Fitting a nanobody to a DUF6916 domain

A leucine sits in a loop on the DUF6916 domain-containing protein from Kangiella, offering a binder both a greasy side chain and a polar backbone. Nearby are a pair of strands and an acidic turn. Here a nanobody is altered against that site, each mutant being built from and compared with the incumbent, the best design so far. Every complex is a model, and every binding outcome is computed rather than measured.

The target: MTTLNQDIFKNSLNTQFSIQHADDKTQLTLIECSNLTSENVPDYERFSLIFESSDALLSQATYTLEHPAMGNQDLFLVPIHGDEKCFQYEAVINRKIDAA

The starting nanobody: QVQLQESGGGLVQAGGSLRLSCVASGRIPSNALFVWFRQAPGKERKFVAAIQLGVTAYAESVKGRFTISRDNAKNTVHLQMNSLKPEDTAVYYCHSFLRSRGESYWGKGTQVTVSS

The two are predicted to dock like this:
């Protein structure tokens, strides 16, 4: 069972995720994982993931991302940047911390 | 060989609206990417909105307030800006990119100033 905490994503920095959608496959590279956890919400871990892609622009939506270490994961991606080189997307994860 | 020209900028009070237009002087394929960027003095150019084949994307700061659209028949891209805030003050640039040919075009920009 893979726990989707910050550590698994930090260990996957600079690796590719893929989305299979219709006739195309979109490759996304995880380029940033930033801690956003608040002391005011101690039962939850909050972090931001930035993905980068040179493929066609994706709309804001939930996508199933495939990754060798994590399998299929549903992430809500919000486009936050675009230029001739790439598009960037943010996913924010709020995860209830399991009791040890 | 394509030239992009922005228009529709100006001075507006907070809460107001403006509609920017970007007209291309030559044919741009329907699958080209169009992006609006903005740049405040002394700041980096920031992404505002993009459209490609009817798919749109927005920066978080403008989502729900700005709308990008493309009229292929008129060779024009628009940015409808509603509920404007002083922090929207910037020069707005239209950019077009066709990856298959590496063709990149920029407009000269149009000033938008939002007074409080």
């Amino acid at each position: 069972m893979t726990t989707l905490n910050q550590d698994i994503f930090k260990n996957s920095l600079n690796t590719q995720f893929s989305i299979q959608h219709a006739d195309d496959k979109t490759q996304l590279t995880l380029i940033e994982c930033s801690n956003l956890t608040s002391e005011n919400v101690p039962d939850y871990e909050r972090f931001s993931l930035i993905f980068e892609s040179s493929d066609a622009l994706l709309s804001q939506a939930t996508y199933t991302l495939e990754h060798p270490a994590m399998g299929n994961q549903d992430l809500f991606l919000v486009p936050i940047h675009g230029d001739e080189k790439c598009f960037q997307y943010e996913a924010v994860i709020n995860r209830k911390i399991d009791a040890a | 060989q394509v030239q992009l020209q922005e228009s529709g900028g100006g001075l507006v009070q907070a809460g107001g609206s403006l509609r920017l237009s970007c007209v291309a002087s030559g044919r741009i394929p329907s699958n080209a990417l169009f992006v609006w960027f903005r740049q405040a003095p002394g700041k980096e150019r920031k992404f505002v909105a993009a459209i490609q084949l009817g798919v749109t994307a927005y920066a978080e700061s403008v989502k729900g307030r700005f709308t990008i659209s493309r009229d292929n028949a008129k060779n024009t891209v628009h940015l409808q800006m509603n509920s404007l805030k002083p922090e929207d003050t910037a020069v707005y640039y239209c950019h077009s990119f066709l990856r298959s040919r590496g063709e990149s075009y920029w407009g000269k920009g149009t000033q938008v100033t939002v007074s409080s």

Numbering runs sequentially along each chain, without an antibody scheme, and "position" always refers to the binder. At the start, the binder's CDR2 meets the target's L57, S59 and P79, and its CDR3 meets E84. Its CDR1 touches the target's F87, while framework phenylalanines cover I80 through D83.

The first mutant changes T to A at position 56, in CDR2, and its predicted affinity comes out ahead of the starting design's. Threonine only grazes the target's L57, and alanine brushes both L57 and P79. The smaller side chain may let the loop settle more comfortably, though such light contacts explain little. This becomes the incumbent.

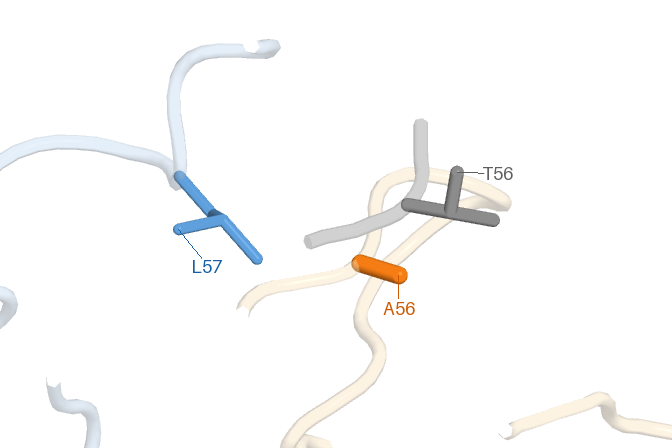
T to A at position 56 beside the target's L57, with the old side chain gray, the new one orange and target residues blue. Only one of the repeated predictions is pictured each time, with dashes for its possible hydrogen bonds; the text goes by what most predictions agree on, which may be fewer bonds.

Changing A to L at position 57, also in CDR2, is a probable large impairment in the model. The alanine nestles against the target's L57 and P79, whereas the leucine mutant has no reliable placement. Both side chains are nonpolar, so lack of room is the likely problem.

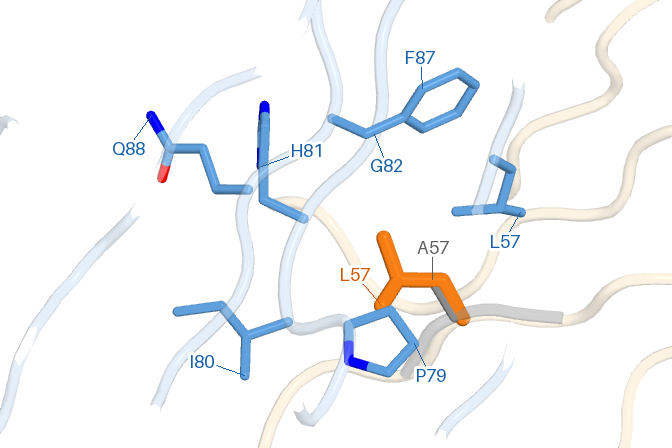
A to L at position 57, laid onto the earlier pose, with target residues including L57, P79 and F87.

With R changed to N at position 99, in CDR3, the binder is expected to bind far worse. In the incumbent, the arginine hydrogen-bonds to the backbone of the target's S54, and without it the pose is uncertain. Asparagine can donate hydrogen bonds too, but presumably lacks the reach, and it has no positive charge for this acidic region.

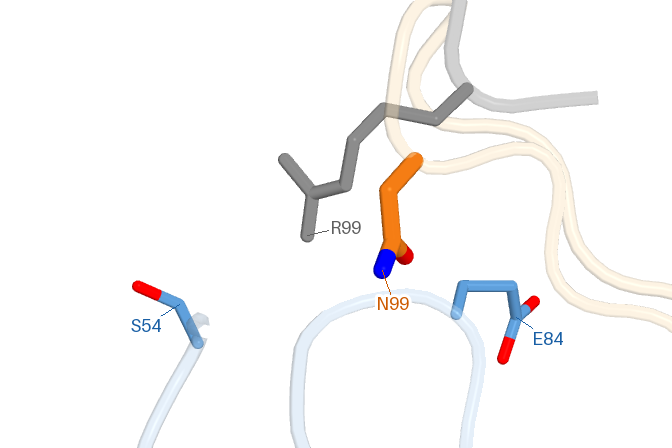
R to N at position 99, with the target's S54 and E84.

Combining V to F at position 55, F to N at position 97 and R to N at position 99 severely compromises predicted affinity. The valine had rested on the target's L57 and S59, the phenylalanine on E84, and the arginine had bonded to S54. No trustworthy complex emerges. The change at position 99 is damaging enough alone, so this says little about the other two.

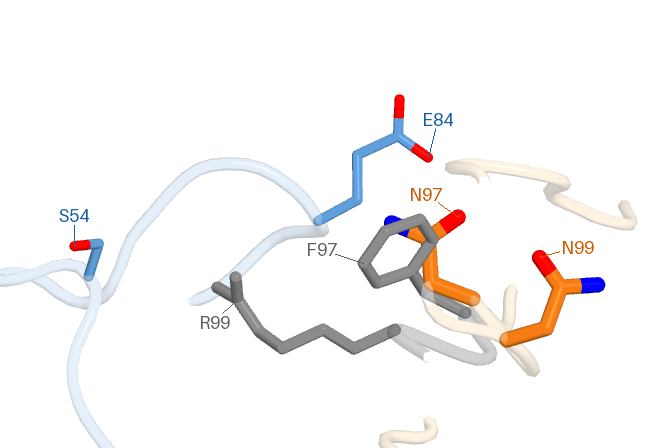
R to N at position 99 and F to N at position 97, laid onto the earlier pose, with the target's S54 and E84.

A mutant with L to V at position 33, A to Q at position 57 and F to M at position 97 comes out far behind in computed affinity. The original residues touch the target's D83 and F87, L57 and P79, and E84, respectively. Their replacements cannot be placed with confidence. Crowding at position 57 is one candidate cause, but none is isolated.

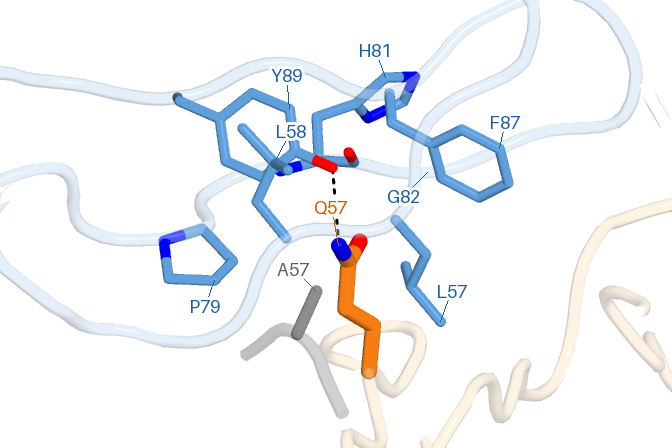
A to Q at position 57, among target residues including L57, P79 and F87.

Changing V to L at position 35, A to D at position 50 and A to N at position 57 makes for a probable heavy loss in the model. Position 35 had skimmed the target's G82 and D83, position 50 its L57 and G82, and position 57 had leaned on L57 and P79. No dependable pose remains, perhaps because every change adds bulk and one puts a charge beside a leucine.

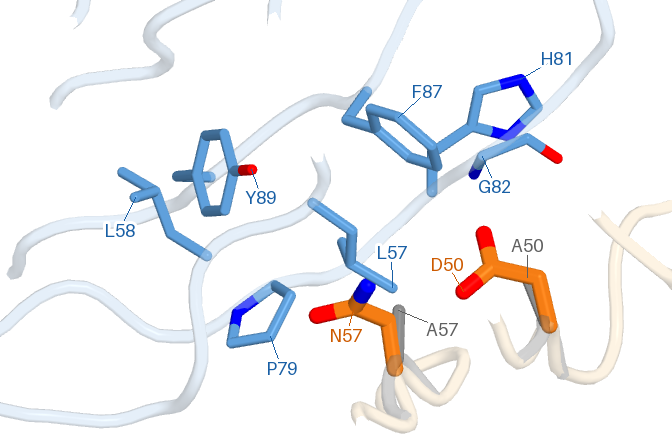
A to N at position 57 and A to D at position 50, laid onto the earlier pose, with target residues including L57, P79 and G82.

With V changed to N at position 55, in CDR2, the binder is predicted to bind far better. Asparagine keeps the valine's contacts with the target's L57 and S59, adds L58, and hydrogen-bonds to the L57 backbone. The binder's Q52 also settles against that leucine. A compact amide seems well suited to the loop's exposed backbone, and this mutant becomes the incumbent.

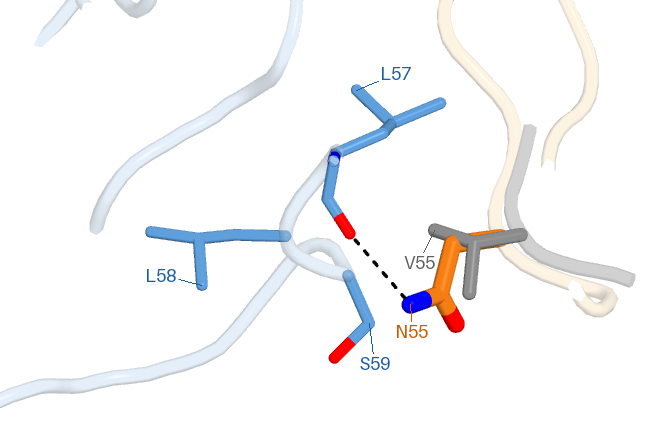
V to N at position 55, with the target's L57, L58 and S59.

Changing N to I at position 55 weakens predicted affinity. Isoleucine still lies against the target's L57 and S59, but gives up the L58 contact and the backbone hydrogen bond, which a hydrocarbon side chain cannot make. That probably accounts for the drop, and asparagine stays.

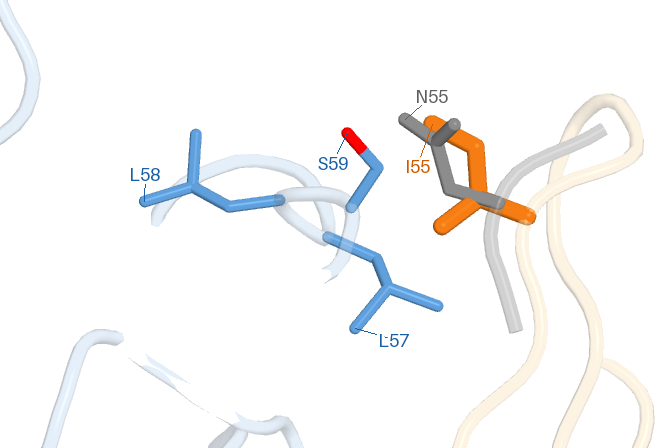
N to I at position 55, with the target's L57, L58 and S59.

The modelled affinity of a mutant with L to F at position 33, N to P at position 55 and A to V at position 59 comes out behind. The phenylalanine keeps the target's F87 but loses D83, the proline only skims L57 and S59, and position 59 trades a faint contact with I80 for one with P79. The binder shifts, gaining some packing on L57 and D83 but losing hydrogen bonds from its positions 52, 55 and 63. Those losses may outweigh the gains.

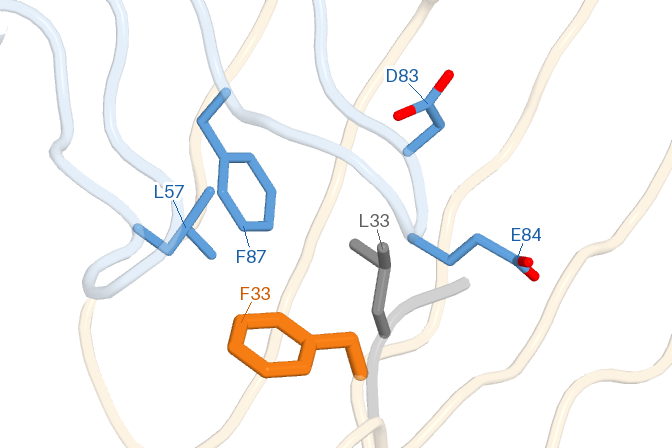
L to F at position 33, with the target's L57, D83, E84 and F87.

Changing N to R at position 55 is a probable major setback, by the prediction. Asparagine's close fit along the target's L57, L58 and S59 gives way to an unresolved pose. Arginine is also a hydrogen-bond donor, but its length and charge may be hard to accommodate here.

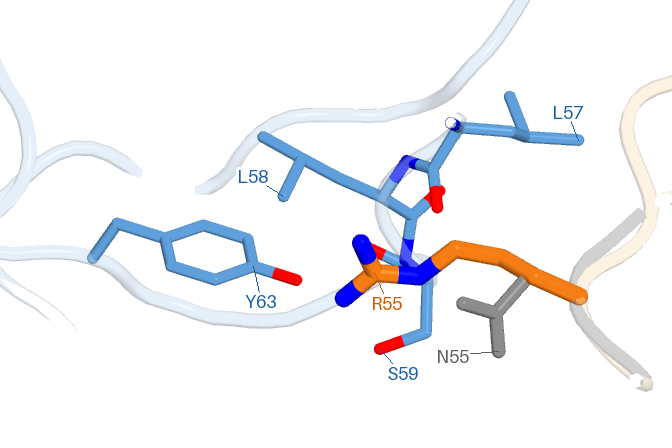
N to R at position 55, laid onto the earlier pose, with the target's L57, L58, S59 and Y63.

With F changed to S at position 97, in CDR3, the binder is expected to bind much more weakly. The ring had lain against the target's E84, and the serine mutant finds no convincing placement. Glutamate has a nonpolar stretch below its charged tip, which a broad ring can probably cover and a small hydroxyl cannot.

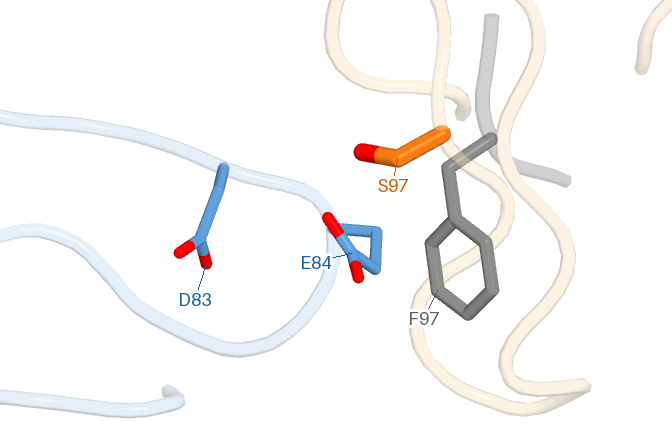
F to S at position 97, with the target's D83 and E84.

Together, L to I at position 33, N to I at position 55 and Y to F at position 58 boost predicted affinity. Position 33 keeps the target's F87 and lets go of D83, position 55 again loses its hydrogen bond and L58, and position 58 still brushes P79 and I80. Elsewhere, the binder's A57 gains contact with the target's L57, and its H95 now touches and hydrogen-bonds to E84. The isoleucine at position 55 loses on its own, so the gain presumably depends on one or both of its companions. All three are carried forward.

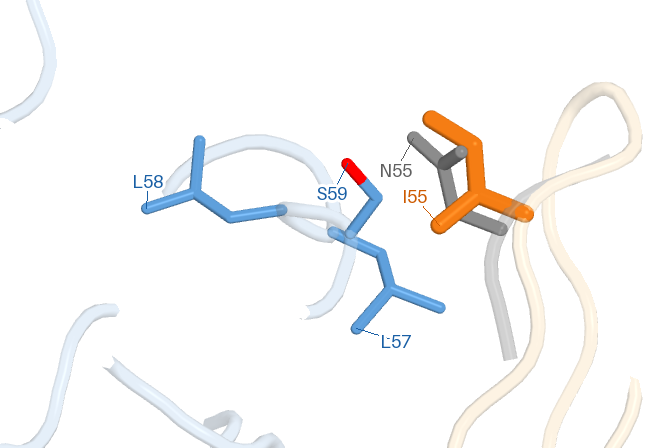
N to I at position 55, with the target's L57, L58 and S59.

Changing F to P at position 58 leaves computed affinity far behind the incumbent's. The phenylalanine lightly touches the target's P79 and I80, and proline retains only P79. The pose also moves, and the binder's H95 loses its hold on E84. Proline's constrained backbone may distort CDR2, with effects across the interface.

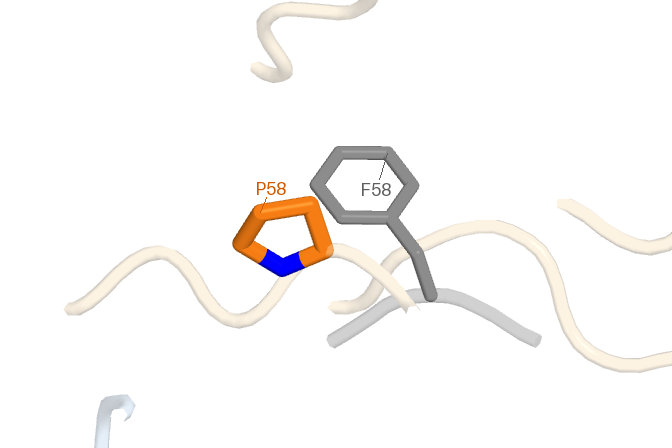
F to P at position 58, with no target residue near enough to be drawn.

Changing I to L at position 55, F to W at position 58 and F to N at position 97 is a probable steep decline in the model. The old side chains touch the target's L57 and S59, P79 and I80, and D83 and E84, respectively, while the new arrangement is too uncertain to read. Losing the ring at position 97 is a suspect, given the serine result, but is not isolated here.

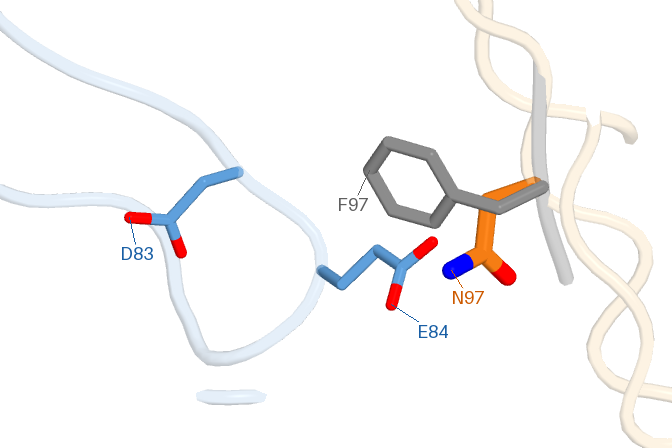
F to N at position 97, laid onto the earlier pose, with the target's D83 and E84.

With Q changed to M at position 52, in CDR2, the binder is predicted to bind far worse. Methionine keeps glutamine's contact with the target's L57 but loses the hydrogen bond to its backbone. The binder's I55 also leaves S59, and its H95 leaves E84. New contacts with the target's G82, L57 and S59 do not compensate, suggesting that the amide helps hold the binder in register.

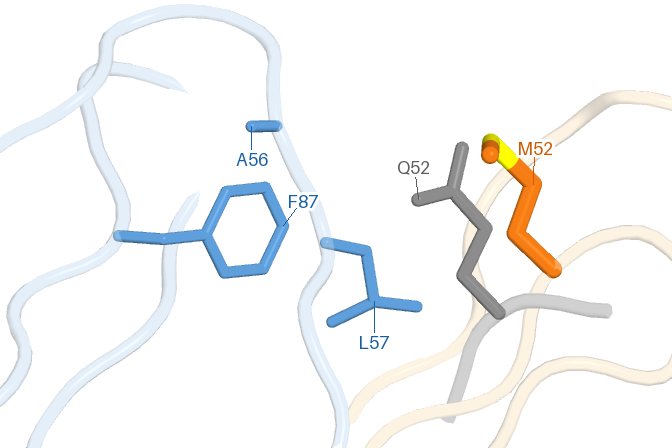
Q to M at position 52, with the target's A56, L57 and F87.

Combining I to R at position 55, A to T at position 56 and F to M at position 97 sharply compromises predicted affinity. Arginine bonds to the target's L57 backbone and trades S59 for L58. Threonine grazes L57 through S59 but leaves P79, and methionine keeps E84 but loses D83. Blame cannot be divided, but a backbone bond from position 55 is evidently no guarantee of improvement.

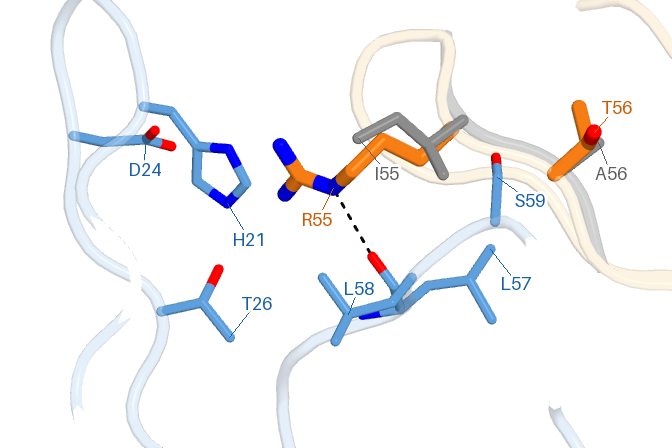
I to R at position 55 and A to T at position 56, with the old binder laid onto the new pose and target residues including L57, L58 and S59.

A mutant with I to R at position 55, A to I at position 57 and S to A at position 104 comes out far behind in predicted affinity. Arginine swaps packing for a bond to the target's L57 backbone, isoleucine adds F87 to its L57 and P79 contacts, and alanine forfeits serine's hydrogen bond to E84. The binder shifts, picking up contacts through positions 33 and 50, but its F47 leaves the target's I80 and H81, and its H95 stops bonding to E84. Added bulk in CDR2 may be levering it out of place.

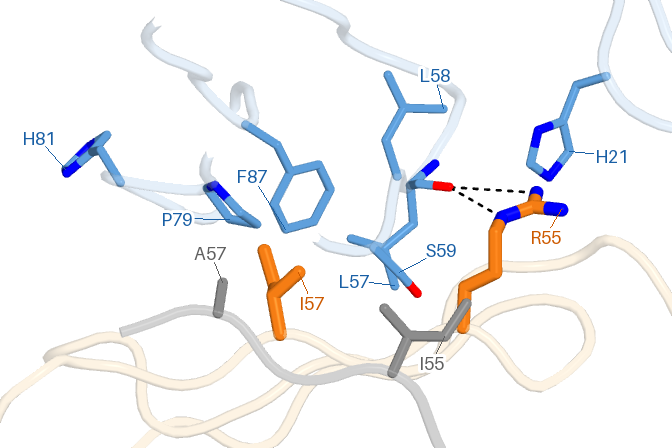
A to I at position 57 and I to R at position 55, with target residues including L57, P79 and F87.

Changing A to P at position 50, A to K at position 59 and R to P at position 99 is a probable severe impairment in the model, and leaves no credible pose. The alanines only brush the target's F87 and I80. The incumbent's arginine, however, hydrogen-bonds to the backbone of S54, D83, E84 and C86, and lies along E84 through F87. Proline cannot supply those bonds, making it the leading suspect.

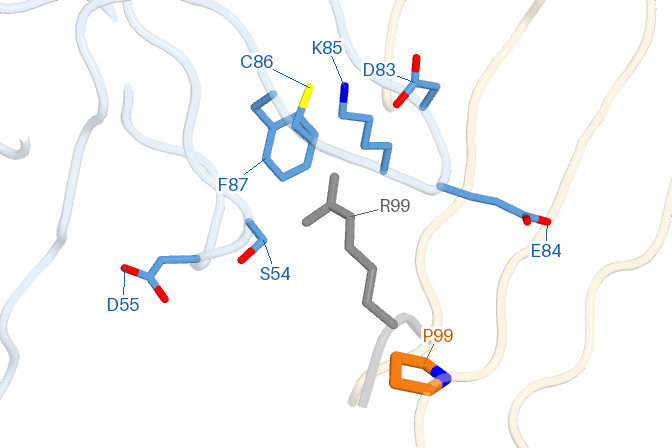
R to P at position 99, laid onto the earlier pose, with the target's S54, D55 and D83 through F87.

With A to V at position 57, F to S at position 58 and S to G at position 104, the binder is expected to bind much worse. Valine keeps the target's L57 and P79, serine retains only a light touch on P79, and glycine cannot make the side-chain hydrogen bond to E84. That lost bond may matter, though crowding or the missing ring could contribute too.

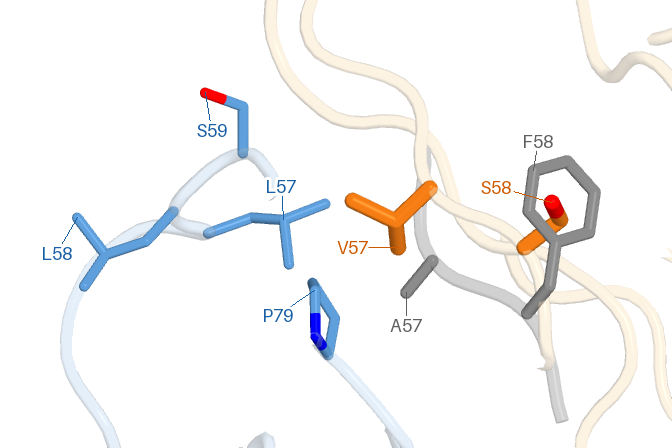
A to V at position 57 and F to S at position 58, with the target's L57, L58, S59 and P79.

The best design overall therefore carries L to I at position 33, V to I at position 55, T to A at position 56 and Y to F at position 58. It has a confidently modelled interface and is predicted to bind far better than the start.

Its sequence: QVQLQESGGGLVQAGGSLRLSCVASGRIPSNAIFVWFRQAPGKERKFVAAIQLGIAAFAESVKGRFTISRDNAKNTVHLQMNSLKPEDTAVYYCHSFLRSRGESYWGKGTQVTVSS

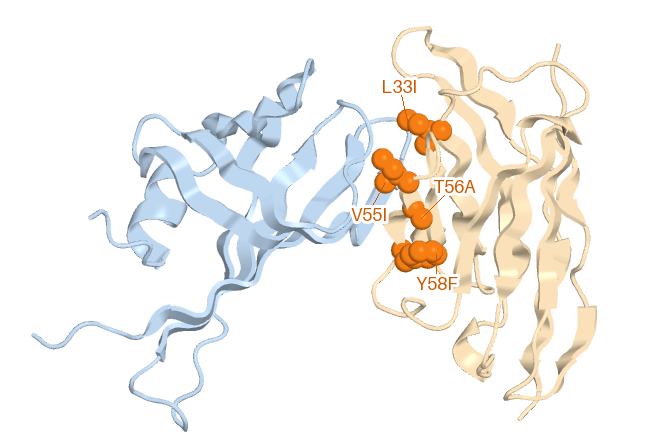
The final complex, with the target pale blue, the binder pale orange and side chains that differ from the start as orange spheres.

Around the target's L57, the predictions favor a close CDR2 fit: glutamine at position 52 to bond with the backbone, and alanine at positions 56 and 57. Position 55 does best with asparagine among the single changes, while isoleucine succeeds alongside I33 and F58 on the binder. Around the target's E84, they favor arginine at position 99 to reach the backbone, an aromatic ring at position 97, and probably the hydrogen bonds from the binder's H95 and S104. The binder's I33 covers the target's F87, and its framework F37 and F47, neither of them varied, cover I80 through D83.

The predictions argue against anything larger than alanine at position 57, arginine at position 55 and proline at position 58, and against giving up the amide at position 52, the ring at position 97 or the arginine at position 99.